Replacements in a minibinder against an Mrr domain protein

The surface that the binder covered lay on a restriction endonuclease type IV Mrr domain-containing protein. It comprised a strand and the loop following it, a tryptophan on another strand, and a second loop, with lysines scattered throughout. The binder, a helical protein of 91 residues, met this surface mainly with its first helix.

Target sequence: MSFTFRHSAGFGKRIEYYIIGLMLKEGLDCYVPLVDDDGIDCVIRQDNGHFIEVQIKARSNDVKMGDAALFAALEHEKRENYFFVFYSERLQKKWIMSSEEFLKECVTNKAGKNSGKRSIWFNGCKTDENGEKKEYPKDKFNKYLADDFSRFKNIN

Starting binder: MELDEDPEDVADLYLTIADIQVEDGYSPEEAVEMLLEGAKNPGSELGLVLKAIREGDENAEKAAEVLKLLAKYLREAGYDEIVEEFERRLQ

Predicted starting complex, target first:
């Protein structure tokens, strides 16, 4: 018997609101689309009057060990003025990438039903000196790690 | 026991992992070692598949389908050496 208070689909929306809330607390001008079918979770009006589009992707604390920041089978093609915020709840880490940066760093599926879709895996997993499994941010993506959203204020 | 996912979805997950390993430059031997080490992680789908096959429980048929699909998908992606190494390690 399983006892579930929340669905996995609801997790994503709750995290979107959480991340947007953080952006608002930092003083960003955020706008949420009424219809979320174009890969946009919010739009940010920057200080220079330009707009950027943001998609937020999150992995819950409940994902299996090793998968804390694995984002698989995303549909994406190059879009100007477009950013991803990737969030790992278990690692408490965020990675911010432009569309171009994501396409440079992602791996494209070569076969199967997900052929042509994009994947990225921000974390590793090692056994520590005590025999315990530990997840860690991969060094190759450290330049995308973000403690705040200041990048969205001054993109020029 | 908690092999609840569609065999095709499990196979696609591990194909995605293989794509990432190859892009990162790992040899077939390294890739398979990493898959088997990950299979030791709690809740690993591959771990559950291998356990079901080894023990022959009620999930064994589903687990065999996962492995069949994974081998098929890996070969379709051009990863024949990964398949060969994986099969060698499971003997």
């Amino acid at each position: 018997m399983s006892f579930t208070f929340r669905h996995s689909a609801g997790f994503g929306k709750r995290i979107e609101y959480y991340i947007i809330g953080l952006m608002l607390k930092e003083g960003l001008d955020c706008y949420v689309p009424l219809v979320d079918d174009d890969g946009i979770d919010c739009v940010i009006r920057q200080d220079n009057g330009h707009f950027i589009e943001v998609q937020i992707k999150a992995r819950s604390n409940d994902v299996k060990m090793g998968d804390a920041a694995l984002f698989a089978a995303l549909e994406h093609e190059k879009r100007e003025n477009y950013f991803f915020v990737f969030y790992s709840e278990r690692l408490q880490k965020k990675w911010i990438m432009s569309s171009e940066e994501f396409l440079k760093e992602c791996v494209t599926n070569k076969a199967g039903k997900n052929s042509g879709k994009r994947s990225i895996w921000f974390n590793g997993c090692k056994t520590d000196e005590n025999g315990e499994k530990k997840e860690y941010p991969k060094d190759k993506f450290n330049k995308y790690l973000a403690d705040d959203f200041s990048r969205f204020k001054n993109i020029n | 026991m908690e092999l609840d996912e569609d065999p095709e979805d499990v196979a696609d997950l591990y194909l995605t992992i293989a794509d990432i390993q190859v892009e990162d430059g790992y040899s077939p031997e390294e890739a398979v070692e990493m898959l088997l080490e990950g299979a030791k992680n709690p809740g690993s789908e591959l771990g559950l598949v291998l356990k079901a096959i080894r023990e022959g429980d009620e999930n064994a048929e589903k687990a065999a389908e996962v492995l069949k699909l994974l081998a098929k998908y890996l070969r379709e992606a051009g990863y024949d050496e990964i398949v060969e190494e994986f099969e060698r390690r499971l003997q």

All structures here were computed, and every effect on binding came from a calculation on the interface rather than an experiment. Each step made its replacements in the binder, starting from the best design so far, and was compared with that design.

1. D24N/N41Q removed a charge and lengthened an amide. Binder D24 had formed a salt bridge with target K140, while the loop residue N41 had rested against target M65 and hydrogen-bonded to its backbone and to K133. The variant ranked lower and was dropped. It could not be placed reliably on the target, so its contacts were unknown. Losing the charge pair or overreaching a short hydrogen bond could each have been responsible.

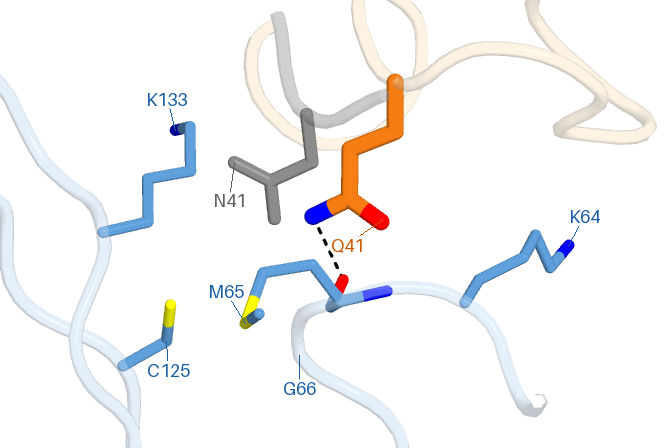
Binder N41Q near target K64, M65, G66 and K133, with the old side chain gray, the new one orange and target residues blue, as in all close-ups. The close-ups each come from a single predicted structure, whose polar contacts are dashed; the text follows the consensus of the predictions, so the two can differ.

2. N41K/E76D again changed the asparagine that linked target M65 and K133, and shortened E76, which only grazed target A111 from helix 4. The modelled interaction got weaker, and the pair was set aside. No dependable binding mode emerged. A lysine cannot accept a hydrogen bond from target K133 and might have repelled it.

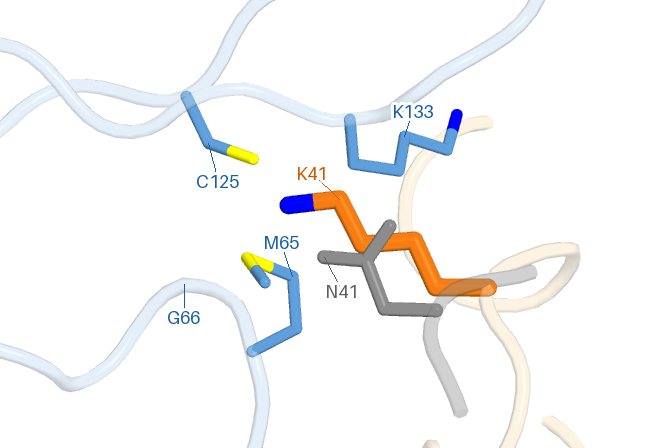
Binder N41K beside target M65, G66, C125 and K133.

3. T16S/E37D/N41I altered a hydrogen bond from T16 to target N109, a salt bridge from E37 to target K133, and the N41 link. This was predicted to weaken binding greatly and was not kept. The binder's placement was again uncertain. Shortening two polar side chains while making another nonpolar may have loosened several anchors at once.

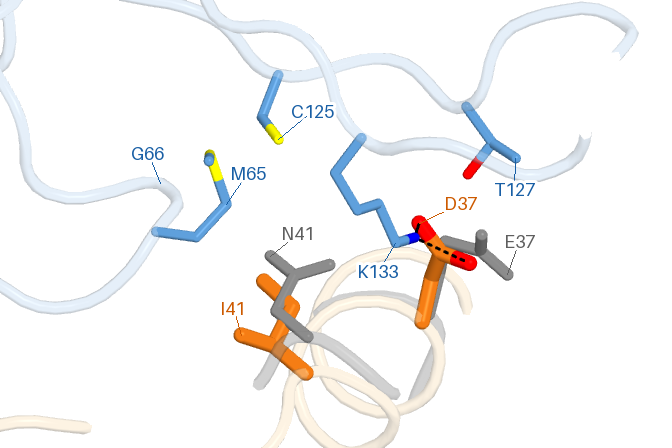
Binder N41I and E37D near target M65, T127 and K133.

4. D24I/N41L put hydrocarbon side chains in place of the partners of target K140 and of target M65 and K133. The design ranked lower, leaving the starting binder in place, and it too lacked a trustworthy pose. Glutamine, lysine, isoleucine and leucine at 41 had now all accompanied this result. That suggested a need for asparagine's short amide, although the position was never changed alone.

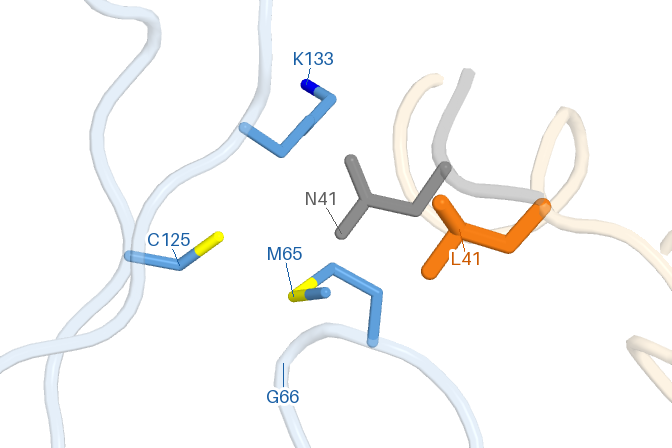
Binder N41L with target M65, G66, C125 and K133.

5. D12H/D19Q took two acids off helix 1. D12 had lain against target K113, and D19 had hydrogen-bonded to the backbone of target K110. The pair was predicted to strengthen binding and became the best design so far. H12 leaned on target N114, while Q19 bonded to the backbones of target T108 and K110 and rested against K110. Binder Y73 and A77 also settled onto target A111 and K110, respectively. Glutamine reaches farther than aspartate and can donate as well as accept hydrogen bonds, which plausibly suited this exposed backbone.

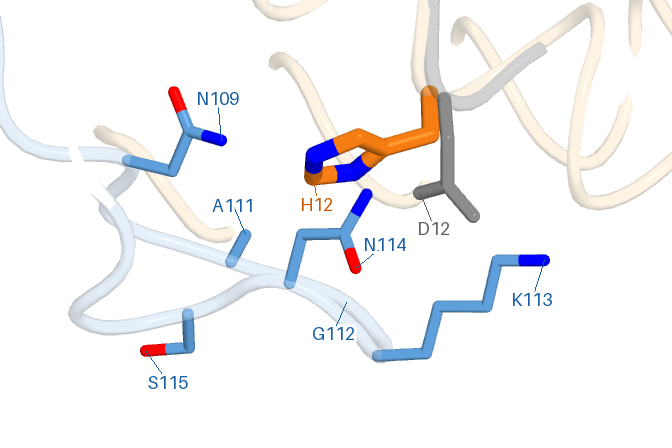
Binder D12H alongside target N109 and the loop from A111 to S115.

6. M1R/Y79S changed the first residue, which had no lasting contact with the target, and a loop tyrosine that hydrogen-bonded to target K110. The modelled interaction weakened, so neither was carried forward. Neither R1 nor S79 engaged the target steadily, and binder Q19 lost its bond to target T108 and its packing against K110. Serine was probably too short to deliver a hydroxyl where tyrosine had.

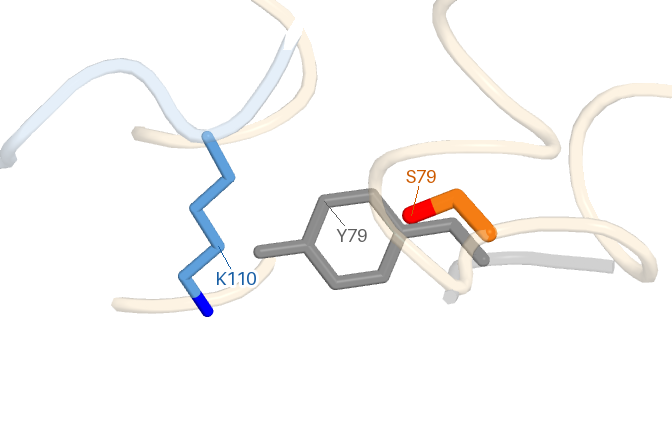
Binder Y79S and target K110.

7. L13E/E23K affected two helix 1 residues: L13 had just brushed target L70, and E23 had lain on target V107. The ranking was essentially unchanged, and the earlier design was retained. K23 bonded to the backbone of target K104 and lay along E105, C106 and V107, but E13 found no steady partner. Binder H12 left target N114, and Q19 lost its T108 bond and K110 packing. Gains and losses may have cancelled.

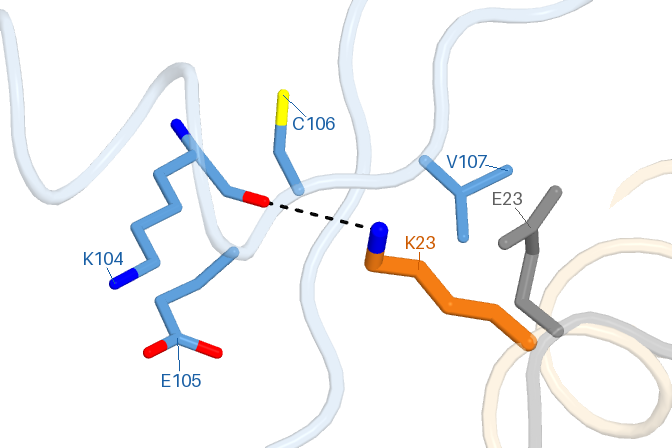
Binder E23K next to target K104, E105, C106 and V107.

8. I17V/Q19W trimmed the isoleucine lying on target W121 and put a large ring in place of the glutamine bonded to target T108 and K110. The variant ranked far lower and was discarded. With no credible pose, the cause could only be guessed: tryptophan may have crowded the target's backbone, and valine may have covered W121 less well.

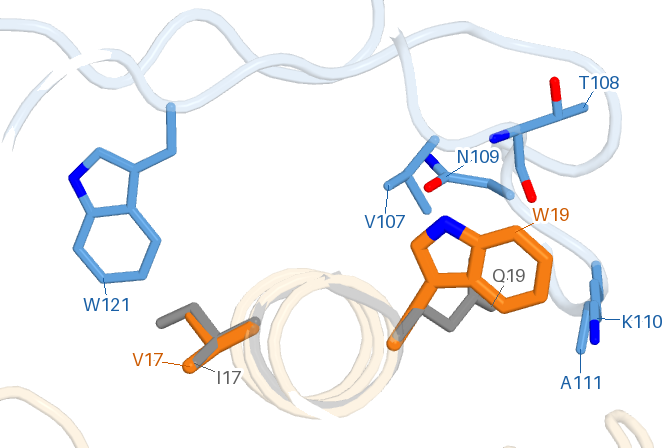
Binder Q19W and I17V, laid onto the earlier design's pose, with target V107 to A111 and W121.

9. E37N/Y73Q replaced the helix 2 acid paired with target K133 and the helix 4 ring lying on target A111 and G112. Predicted binding weakened, and the replacements were not adopted. N37 reached K133 only through a backbone hydrogen bond, and Q73 hardly met A111. Both the charge pair and the broad aromatic cover were gone, and either loss could have mattered.

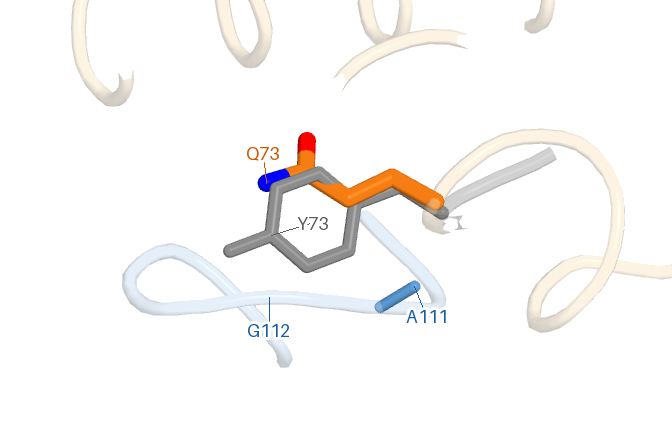
Binder Y73Q near target A111 and G112.

10. M1Y/H12N/E23V changed the free first residue, the histidine against target N114 and the glutamate on target V107. This design ranked higher and became the best design so far. Y1 made no steady contact, V23 stayed on V107, and N12 fitted against target G112 and K113, bonding to the K113 backbone. Binder Q19 gained a bond to target N109 but gave up its T108 bond and K110 packing, and Y73 lost its packing on target A111. The small amide at 12 or the nonpolar valine may have helped, but their shares could not be separated.

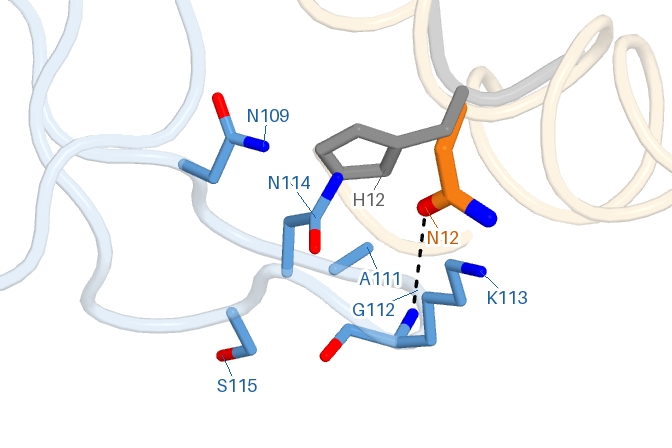
Binder H12N beside target N109 and residues A111 to S115.

11. N12D/Q19E/E45K turned two amides into acids and reversed a charge on helix 3. N12 had bonded to the target K113 backbone, Q19 to target N109 and the K110 backbone, and E45 had formed a salt bridge with target K64. The modelled interaction became much weaker, and all three were rejected. D12 kept its backbone bond, but E19 held only the one to K110, K45 had no steady partner, and binder N41 lost its packing on target M65. Placing a positive charge near K64 was a likely cost, as was losing the amide donor at 19.

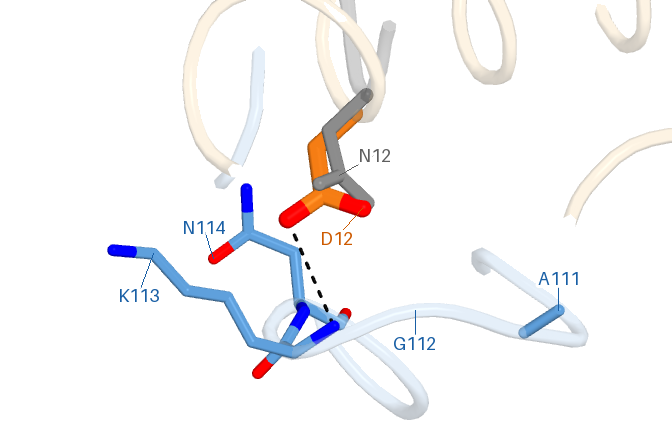
Binder N12D with target A111, G112, K113 and N114.

12. L15Y/Y79L enlarged the leucine on target A111 and replaced the tyrosine bonded to target K110. The result ranked lower and was not carried on. Y15 spread over target N109 and A111 and bonded to the K110 and A111 backbones, while L79 made no lasting contact. Binder I17 reached target L70 and Q19 shifted toward target V107 and T108, but N12 and Q19 lost their previous hydrogen bonds. Y15 may simply have traded new bonds for old, and as in step 6, removing Y79 accompanied a decline.

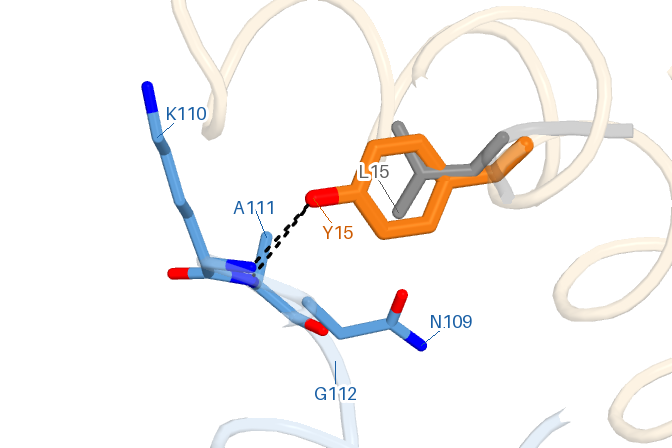
Binder L15Y against target N109, K110, A111 and G112.

13. I17R/V23K put long basic side chains where nonpolar ones had rested on target W121 and V107. The change was predicted to strengthen binding, giving a new best design so far. R17 still lay on W121 and added a salt bridge to target D67, while K23 kept V107 and bonded to the target K104 backbone. Binder Q19 also met V107, and the G43 backbone bonded to target K64. Each new side chain apparently packed with its stem while its tip found a polar partner. K23 had brought no net gain alongside L13E in step 7, so its own contribution remained uncertain.

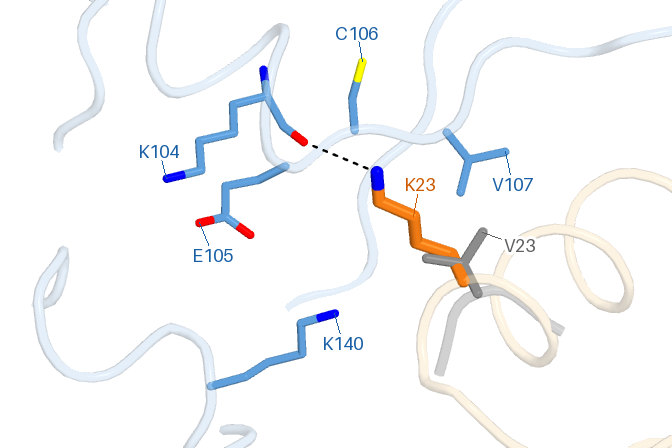
Binder V23K near target K104 to V107 and K140.

14. I20M/K23W replaced the isoleucine packed on target V107 and W121 and the lysine bonded to the target K104 backbone. The variant ranked much lower and was abandoned. Yet M20 touched target L70, S119 and I120 as well as its old partners, and W23 lay on V107 and bonded to the target E105 backbone. Binder N12 lost its packing on target G112. These contacts did not explain so large a drop.

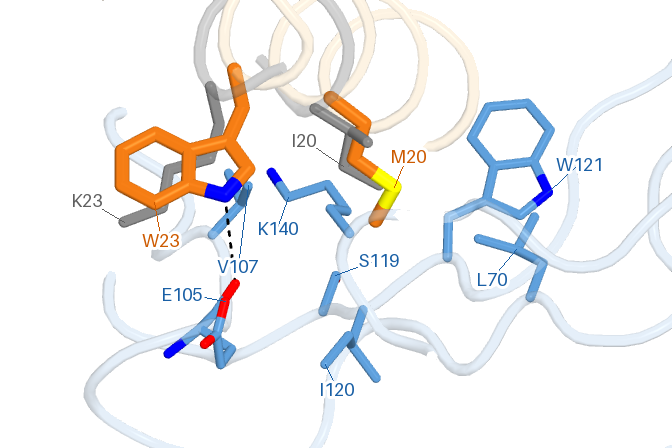
Binder I20M and K23W among target L70, E105, V107, S119, I120 and W121.

15. R17K/E76I exchanged the basic residue engaging target D67 and W121, and the glutamate at the edge of target A111. The modelled interaction got stronger, and both were kept. K17 preserved the salt bridge and the packing, while I76 and binder Y73 closed onto A111. Binder Q19 regained its bond to the target T108 backbone and K23 reached target E105, though N12 lost its packing on target G112 and K113. Nonpolar cover over the alanine was a plausible benefit, but it was not tested alone.

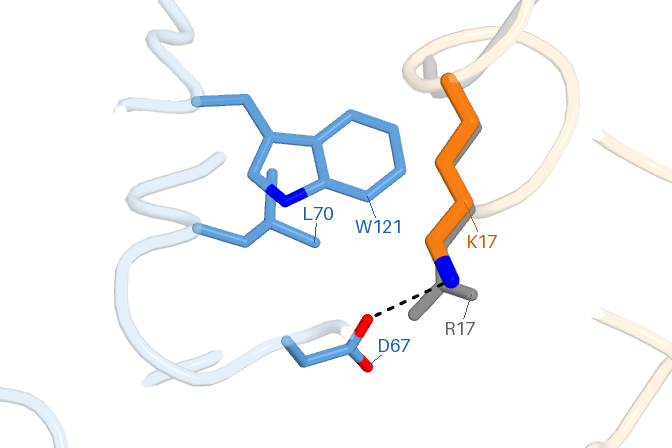
Binder R17K with target D67, L70 and W121.

The design from step 15 was the best overall. It ranked far above the start, had a confidently predicted interface, and carried M1Y/D12N/I17K/D19Q/E23K/E76I.

Final binder: YELDEDPEDVANLYLTKAQIQVKDGYSPEEAVEMLLEGAKNPGSELGLVLKAIREGDENAEKAAEVLKLLAKYLRIAGYDEIVEEFERRLQ

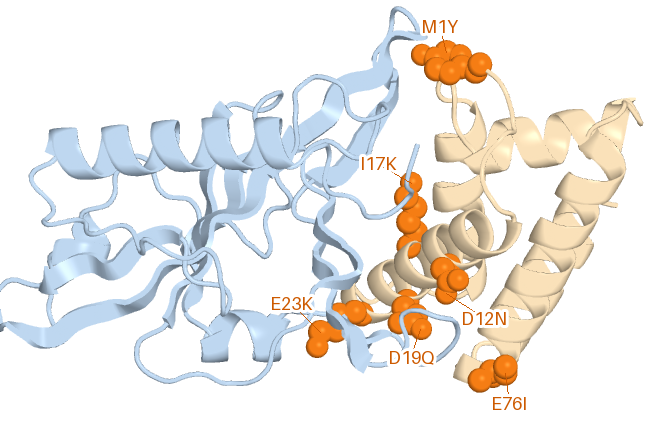
The final complex, with the target pale blue, the binder pale orange and side chains that differ from the start as orange spheres.

Since replacements always came in groups, the preferences at single positions remained inferences. The predictions favored a first helix with I20 on target V107 and W121, T16 bonded to target N109, and a neutral amide at 19 for the target's T108 and K110 backbone. They favored long basic residues at 17 and 23, able to pack with their stems while reaching target D67 and the K104 backbone. Around target A111 they favored nonpolar cover from binder L15, Y73 and I76.

At the edges, the better-ranked designs kept acids facing the target's lysines: binder D9 with K113, D24 with K138 and K140, E37 with K133, and E5 and E45 with K64. They also kept asparagine at 41 and tyrosine at 79. The predictions argued against disturbing those two residues, removing or reversing the charges at 24, 37 and 45, putting an acid at 19, or introducing tryptophan at 19 or 23.